Q: The target is a bacterial BFN domain-containing protein: MLEVKVETVAQDLWDHHVVILREPTSNRVLPIWIGRAEAIAIALELQGEKPPRPLTHDLMRNMLEELGVRVVRVIIHDLVDSTYYATIYLEQMGRSFAIDSRPSDALALALRTGAPIFITGNVIDSLMDLNMEDDEMERFRRLMQQLEDEMGGEEGR

The starting minibinder is: MSLLDVLLIALNELEEEIEEGLLSTIAIQFNIFMYINKMADEVSEEDADSLFEDFKEAKGDPEKLLKLVQKMKKIAEKQIKEDYRSGKRKNQ

Predicted starting complex, target first:
């Protein structure tokens, strides 16, 4: 599995939000289209901004802290029919838990808790090298077109 | 408003963000690639191919990336004028 960092959140031309994950040792990125609320939550934490009231993901972090639960890591581990699947790994008093999650929520929580983020499985095949050469250019163009087509009639995931 | 009109607005915003140092090189590269993909169906094949070649050449060079954004704006403006001249575009 590969460790990644949240690089930024971007907005496409149709008000869709995309979180950009980056492999730290390369210019390879993984774009994931996410919901507006989750995009705002991620953007606020990246910028170090604290809203006057806790948002949903702040509340989640606060609840885990109050209960003595540590976020160990998050893993984005499957892409099935353009849907990404993630798992949040927790630990409480030596017990381990694995919680199914959307990538957007897992990322928002990982940023707030400092947990490392990993990708594995077929998700690795979706990495784009932004310093792409001819042999990757057409593949990345098709991937972007496919993602656009699937977002065209729907709001998010 | 047409896709090219929306693209031109987005390109102006991206240019400002680059000049103000608000974006990482990775964010700039991704936004440019995303916008070229949107433009490719709206401009000539020659113009689209030229943009993809410039993107490949620019890599992570901020000056080349800024020049590429400026070129994209010119191509979008040119295509908007062409669409009006040919009657492909209606004032709506």

A: Every structure and outcome here is a computed prediction, not a measurement.

Q: What does Q29M/F30Y/K59Y do in the first round?

A: Predicted binding is far weaker. Originally, binder Phe30 sits against the target's Ile20, Pro31, Leu130 and Met144, while Gln29 hydrogen-bonds to target Asn131 and Lys59 forms a salt bridge with target Glu133. A hydroxyl may suit that greasy patch poorly, but the variant cannot be placed reliably, so the cause is uncertain. The start remains the working design.

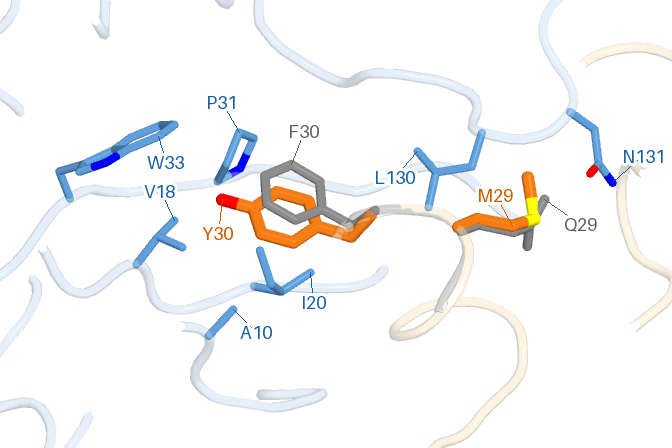
F30Y and Q29M, overlaid on the earlier pose, with old side chains gray, new ones orange, and target residues including Ile20, Pro31 and Asn131 blue. Each close-up shows one of several predicted models, with close polar atoms joined by dashes; the text goes by what most predictions agree on, which may be fewer bonds.

Q: And F33W/N37W?

A: It scores far below the working design. The binder's Trp33 reaches target Met128 but loses Met132 and Met137, which phenylalanine touches. Binder Trp37 meets target Arg141, as asparagine does. Two large rings probably fit poorly here.

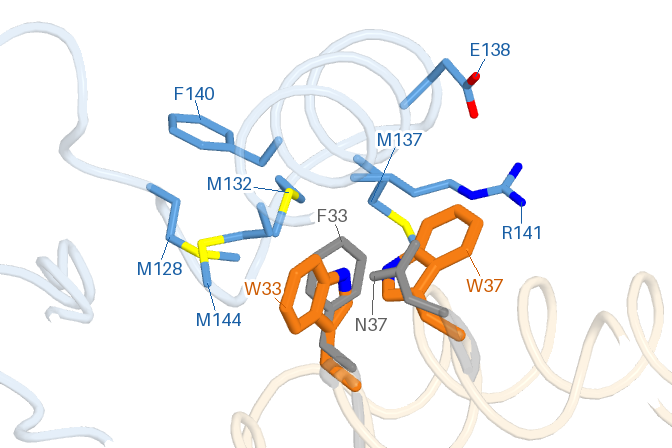
F33W and N37W near target Met128, Met132, Met137 and Arg141.

Q: How does L3W/E53A/K59Y fare?

A: By the model, it is much less likely to bind. Binder Trp3 adds target Leu13 to its Trp14 contact, and Ala53 removes a negative charge beside target Asp134. However, Tyr59 gives up the salt bridge to target Glu133, and binder Ile26 and Gln29 lose target Leu130. These losses may outweigh the gains.

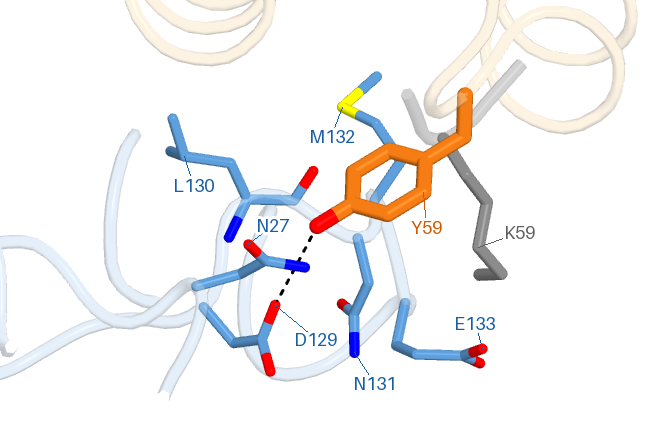
K59Y beside target Leu130, Asn131 and Glu133.

Q: What about L3M/Q29S/E53D?

A: Predicted binding weakens sharply, leaving no dependable pose. Serine may be too short to replace binder Gln29 against target Leu130 and Asn131, though the edits beside target Trp14 and Asp134 could also contribute.

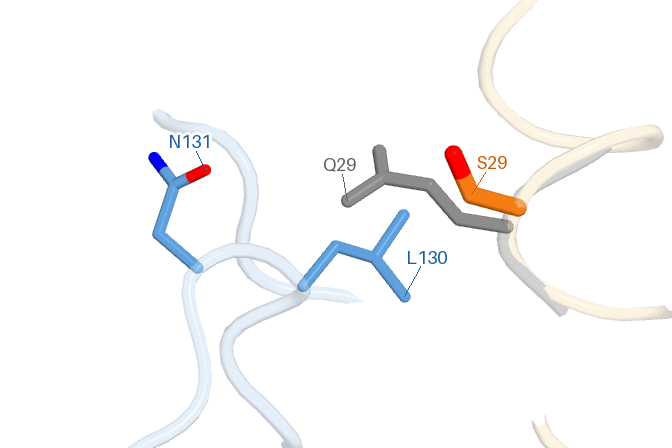
Q29S with target Leu130 and Asn131.

Q: What comes of F33Q/K38R?

A: This scores far below the working design, and its placement is unresolved. Binder Phe33 normally nestles among the target's Met132, Met137, Phe140, Arg141 and Met144, a largely nonpolar site that glutamine probably fills badly. Arginine keeps the charge of binder Lys38, but whether it still pairs with target Glu148 is unknown.

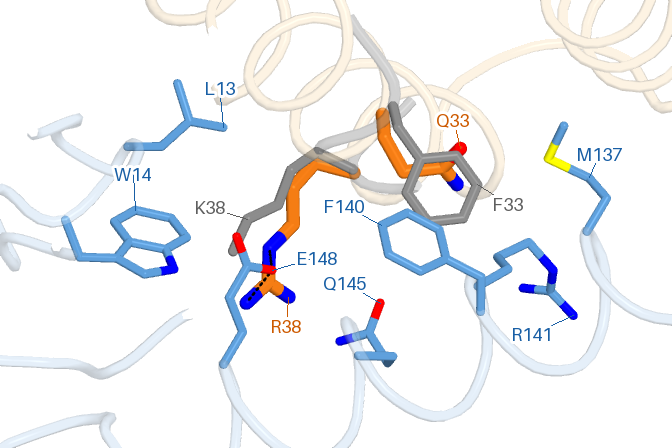
F33Q and K38R near target Met137, Phe140 and Glu148.

Q: And Q29M/M34H?

A: The model makes it less likely to bind. Binder Met29 still touches target Leu130 but cannot make glutamine's hydrogen bond to Asn131. His34 keeps target Met144 and loses Asp12, while binder Tyr35 and Lys38 come away from target Leu13. Either edit could be responsible.

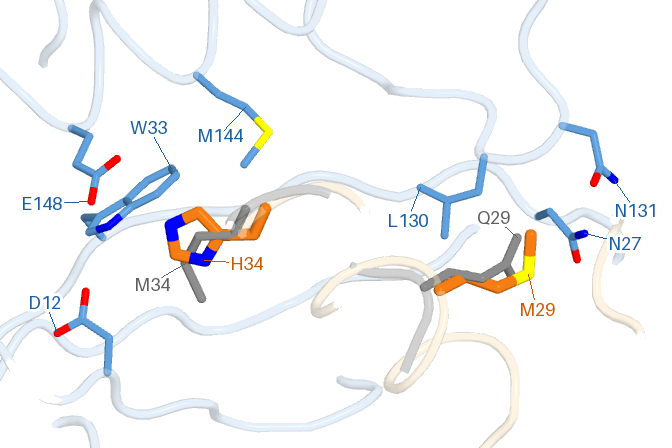
M34H and Q29M with target Asp12, Leu130, Asn131 and Met144.

Q: What happens with I26S/N31F/F52M?

A: Predicted binding is much weaker, with no trustworthy arrangement. Binder Ile26 ordinarily rests against target Glu7, Arg22, Asn27 and Leu130, and serine probably leaves a gap. The other edits put a bulky ring near target Ala10 and remove one from target Met137 and Arg141, so the blame cannot be divided.

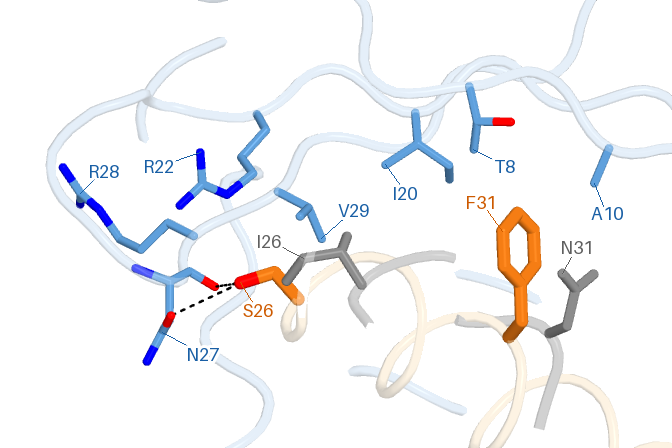
I26S and N31F near target Ala10, Arg22 and Asn27.

Q: How about L3V/I36L/D41E?

A: Predicted binding is stronger, and this becomes the working design. Binder Asp41 only grazes target Gln145, whereas glutamate, one carbon longer, hydrogen-bonds to it. Val3 retains contact with target Trp14, and binder position 36 has no lasting contact either way. The extra reach is a plausible explanation, though it is not isolated.

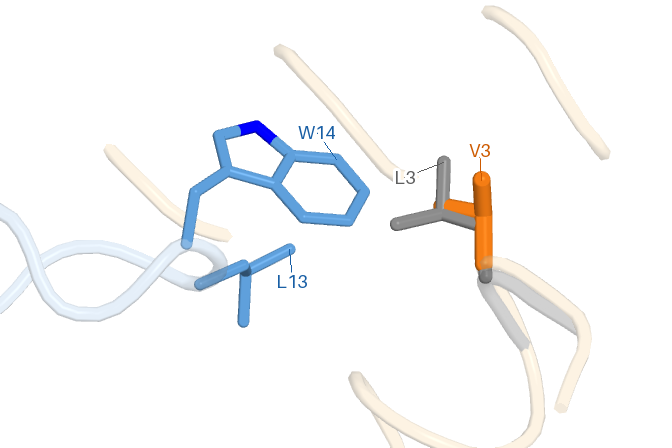
L3V beside target Leu13 and Trp14.

Q: From there, what does S24T/F30A/E41D do?

A: It is far less likely to bind, by the model, which finds no reliable pose. Alanine strips away the binder ring that covers target Ile20 and Pro31, probably leaving a cavity. The other edits may also disturb hydrogen bonds from binder Ser24 to target Glu7 and from Glu41 to target Gln145.

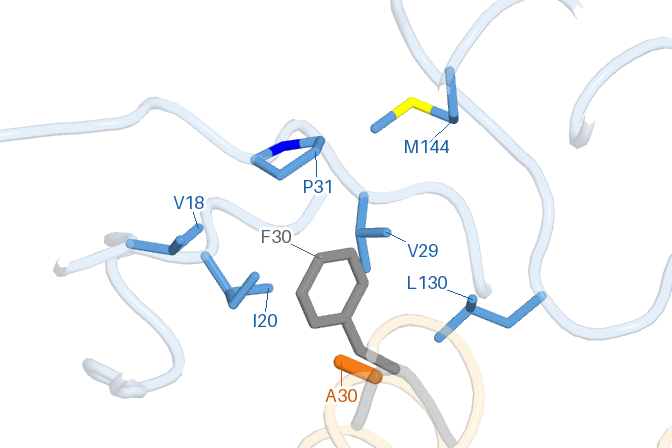
F30A with target Ile20, Pro31, Leu130 and Met144.

Q: And F30W/K38Y?

A: That pair scores below the working design. Binder Trp30 keeps phenylalanine's partners and adds the target's Val18 and Trp33. Tyr38 spreads from target Leu13 onto Asp12, Trp14 and Glu148. Elsewhere, binder Phe55 loses target Met132, and Lys59 its salt bridge to target Glu133. Added bulk may unsettle the neighbouring helix.

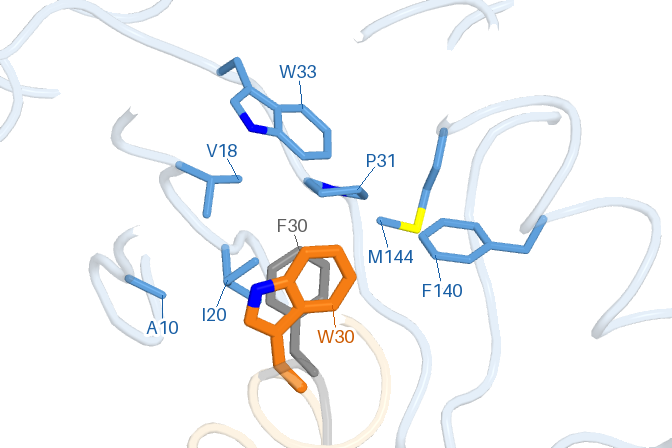
F30W among target Val18, Ile20, Pro31 and Trp33.

Q: What is the result of I26V/N37S/K59L?

A: Predicted binding falls steeply. The binder's smaller Val26 keeps target Glu7 and Arg22 but loses Asn27 and Leu130. Ser37 trades target Arg141 for Phe140, and uncharged Leu59 cannot pair with target Glu133. Binder Gln29 also loses target Leu130 and Asn131, suggesting a looser hold on that loop.

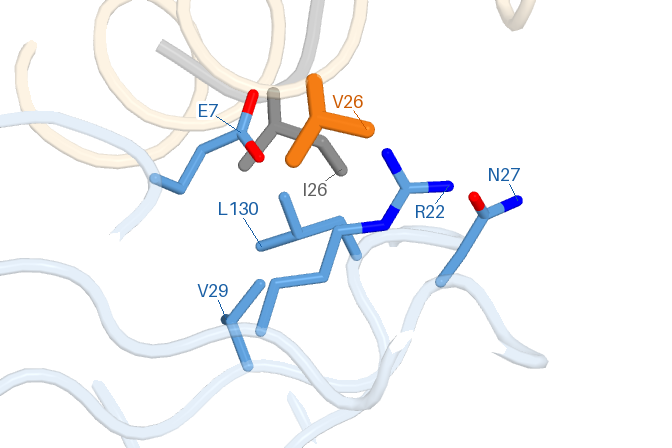
I26V near target Glu7, Arg22, Asn27 and Leu130.

Q: What about V6K/E63K?

A: By the model it is more likely to bind, so both edits join the working design. Binder Lys6 lies against target Leu13, as valine does, and position 63 makes no persistent contact before or after. Binder Lys38 gains a salt bridge to target Asp149. Both edits make the binder more positive, which may suit this acidic target.

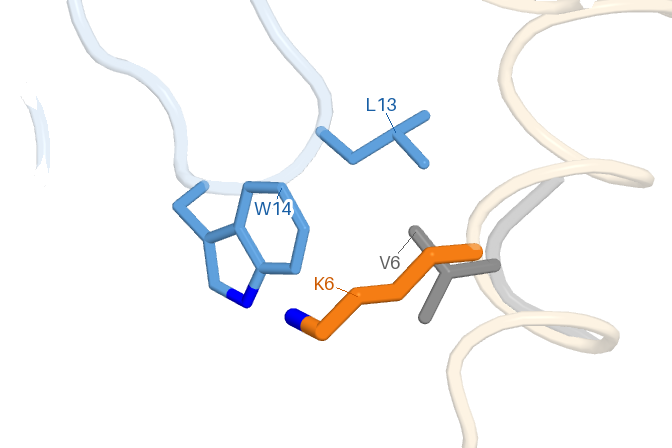
V6K beside target Leu13 and Trp14.

Q: How does F52Q/K59W do?

A: It scores far below the new working design. Binder Gln52 keeps target Met137 but loses phenylalanine's contact with Arg141. Trp59 leans on target Leu130, giving up Asn131 and the Glu133 salt bridge. Binder Gln29 also loses a hydrogen bond to the target's Leu130 backbone, so the large ring may disrupt polar pairing along this loop.

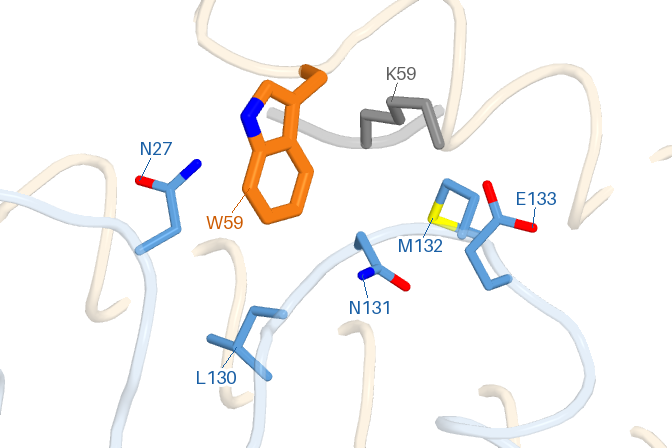
K59W with target Leu130, Asn131 and Glu133.

Q: And F30W/F52D?

A: Predicted binding is weaker. Binder Trp30 adds target Trp33 and Leu130, and Asp52 turns packing against target Arg141 into a salt bridge. Meanwhile, binder Lys38 loses its bridge to target Asp149, and Lys56 its packing against target Asp134. Again a variant with tryptophan touches more at position 30 without coming out ahead.

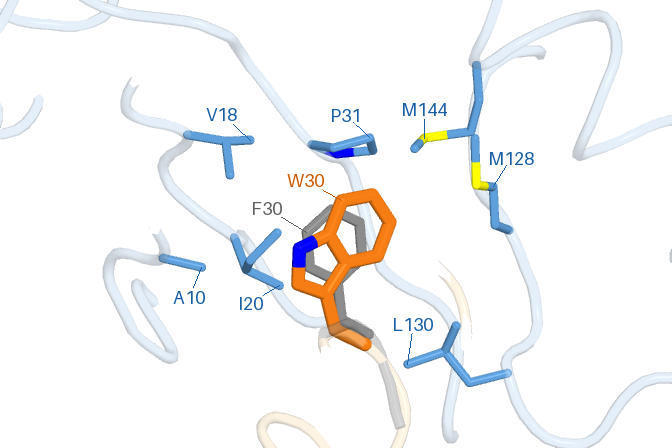
F30W among target Val18, Ile20, Leu130 and Met144.

Q: What does N31T/Y35G give?

A: A design much less likely to bind, by the model. Binder Asn31 brushes target Ala10 and Tyr35 rests on target Leu13, but neither replacement holds a contact. Binder Lys6 loses Leu13 too, and Lys38 its bridge to target Asp149. Glycine removes the ring and may also destabilize the binder's second helix.

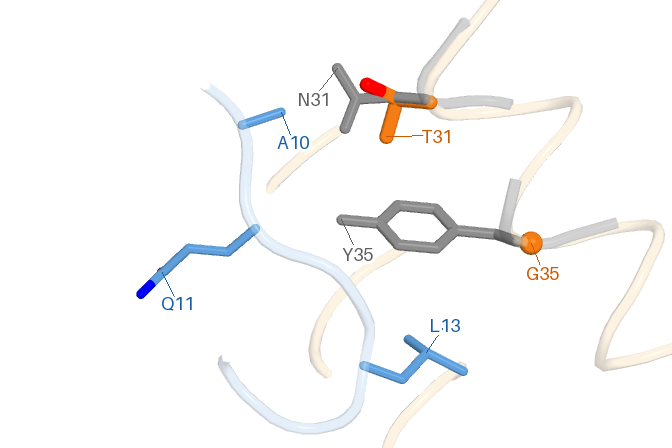
Y35G and N31T near target Ala10, Gln11 and Leu13.

Q: How about K6V/I28M?

A: The variant scores below the working design. Binder Val6 still touches target Leu13, and position 28 stays out of steady contact, but binder Lys38 loses its salt bridge to target Glu148. This fits a benefit from positive charge at position 6, although I28M could also matter.

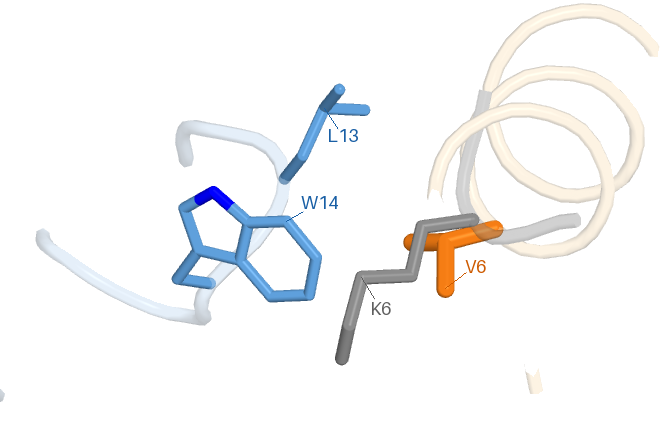
K6V beside target Leu13 and Trp14.

Q: What happens with Y35F/K59R?

A: Predicted binding weakens. Binder Phe35 preserves the contact with target Leu13. Arg59 exchanges the salt bridge to target Glu133 for backbone hydrogen bonds to Leu130, Asn131 and Met132, while binder Gln29 loses its own hydrogen bonds to that loop. Arginine may be competing with glutamine there.

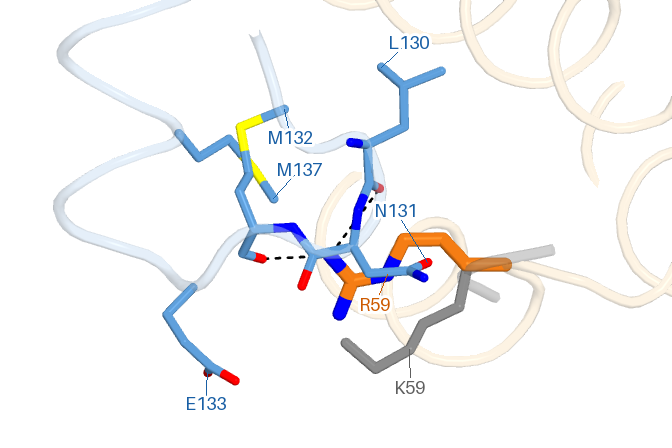
K59R along target Leu130, Asn131, Met132 and Glu133.

Q: And N12T/F33M/K73R?

A: It is less likely to bind, by the model. Binder Met33 keeps target Met132 and Phe140 and adds Met137, but loses Arg141 and Met144. Binder Lys38 also loses its bridge to target Asp149, while positions 12 and 73 have no stable target contact either way. A flexible chain probably fills this site less well than a flat ring.

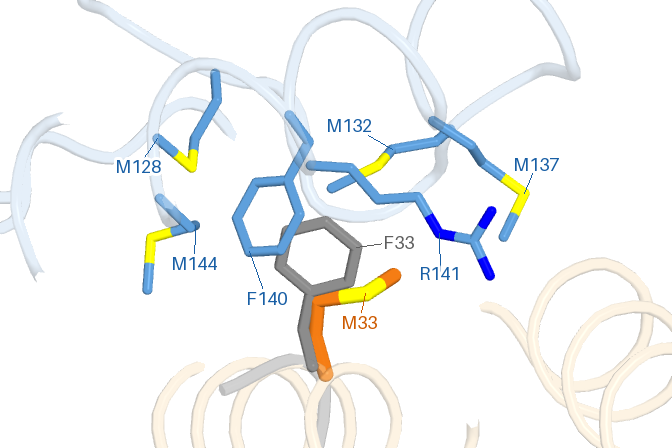
F33M among target Met132, Met137, Phe140 and Met144.

Q: Which design is best overall?

A: The working design from round twelve, carrying L3V/V6K/I36L/D41E/E63K. Its predicted binding is far stronger than the start's, and its interface is confidently modelled.

Its sequence is: MSVLDKLLIALNELEEEIEEGLLSTIAIQFNIFMYLNKMAEEVSEEDADSLFEDFKEAKGDPKKLLKLVQKMKKIAEKQIKEDYRSGKRKNQ

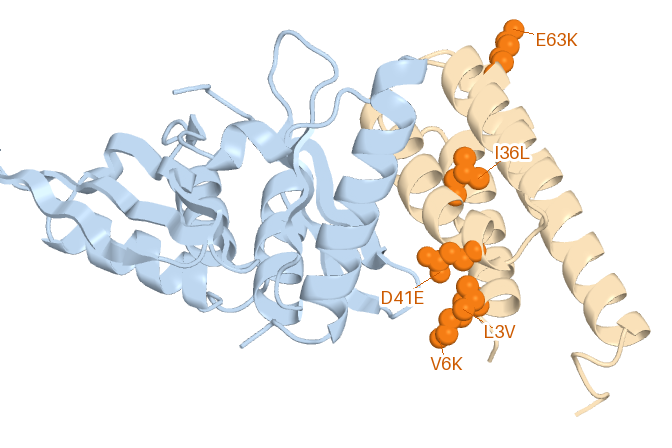
The final complex, with the target pale blue, the binder pale orange and side chains that differ from the start as orange spheres.

Q: What does this target want from a binder?

A: The predictions favor a closely fitted nonpolar core on the binder's second helix: Ile26 by target Arg22 and Leu130, Phe30 over target Ile20 and Pro31, and Phe33 among target Met132, Phe140 and Met144. They also favor keeping rings at binder positions 35 and 52, against target Leu13 and Met137 respectively.

Around that core, they favor polar side chains with enough reach: binder Gln29 for the target's Leu130 backbone and Asn131, Glu41 for target Gln145, and Lys38, Lys56 and Lys59 for the target's acidic residues. The predicted gains come from edits at or beyond the rim, including added positive charge.

The predictions argue against shrinking or enlarging the core residues, making them polar, putting glycine at position 35, or replacing Gln29 or Lys59. Because every round combines edits, these preferences for individual positions remain inferences.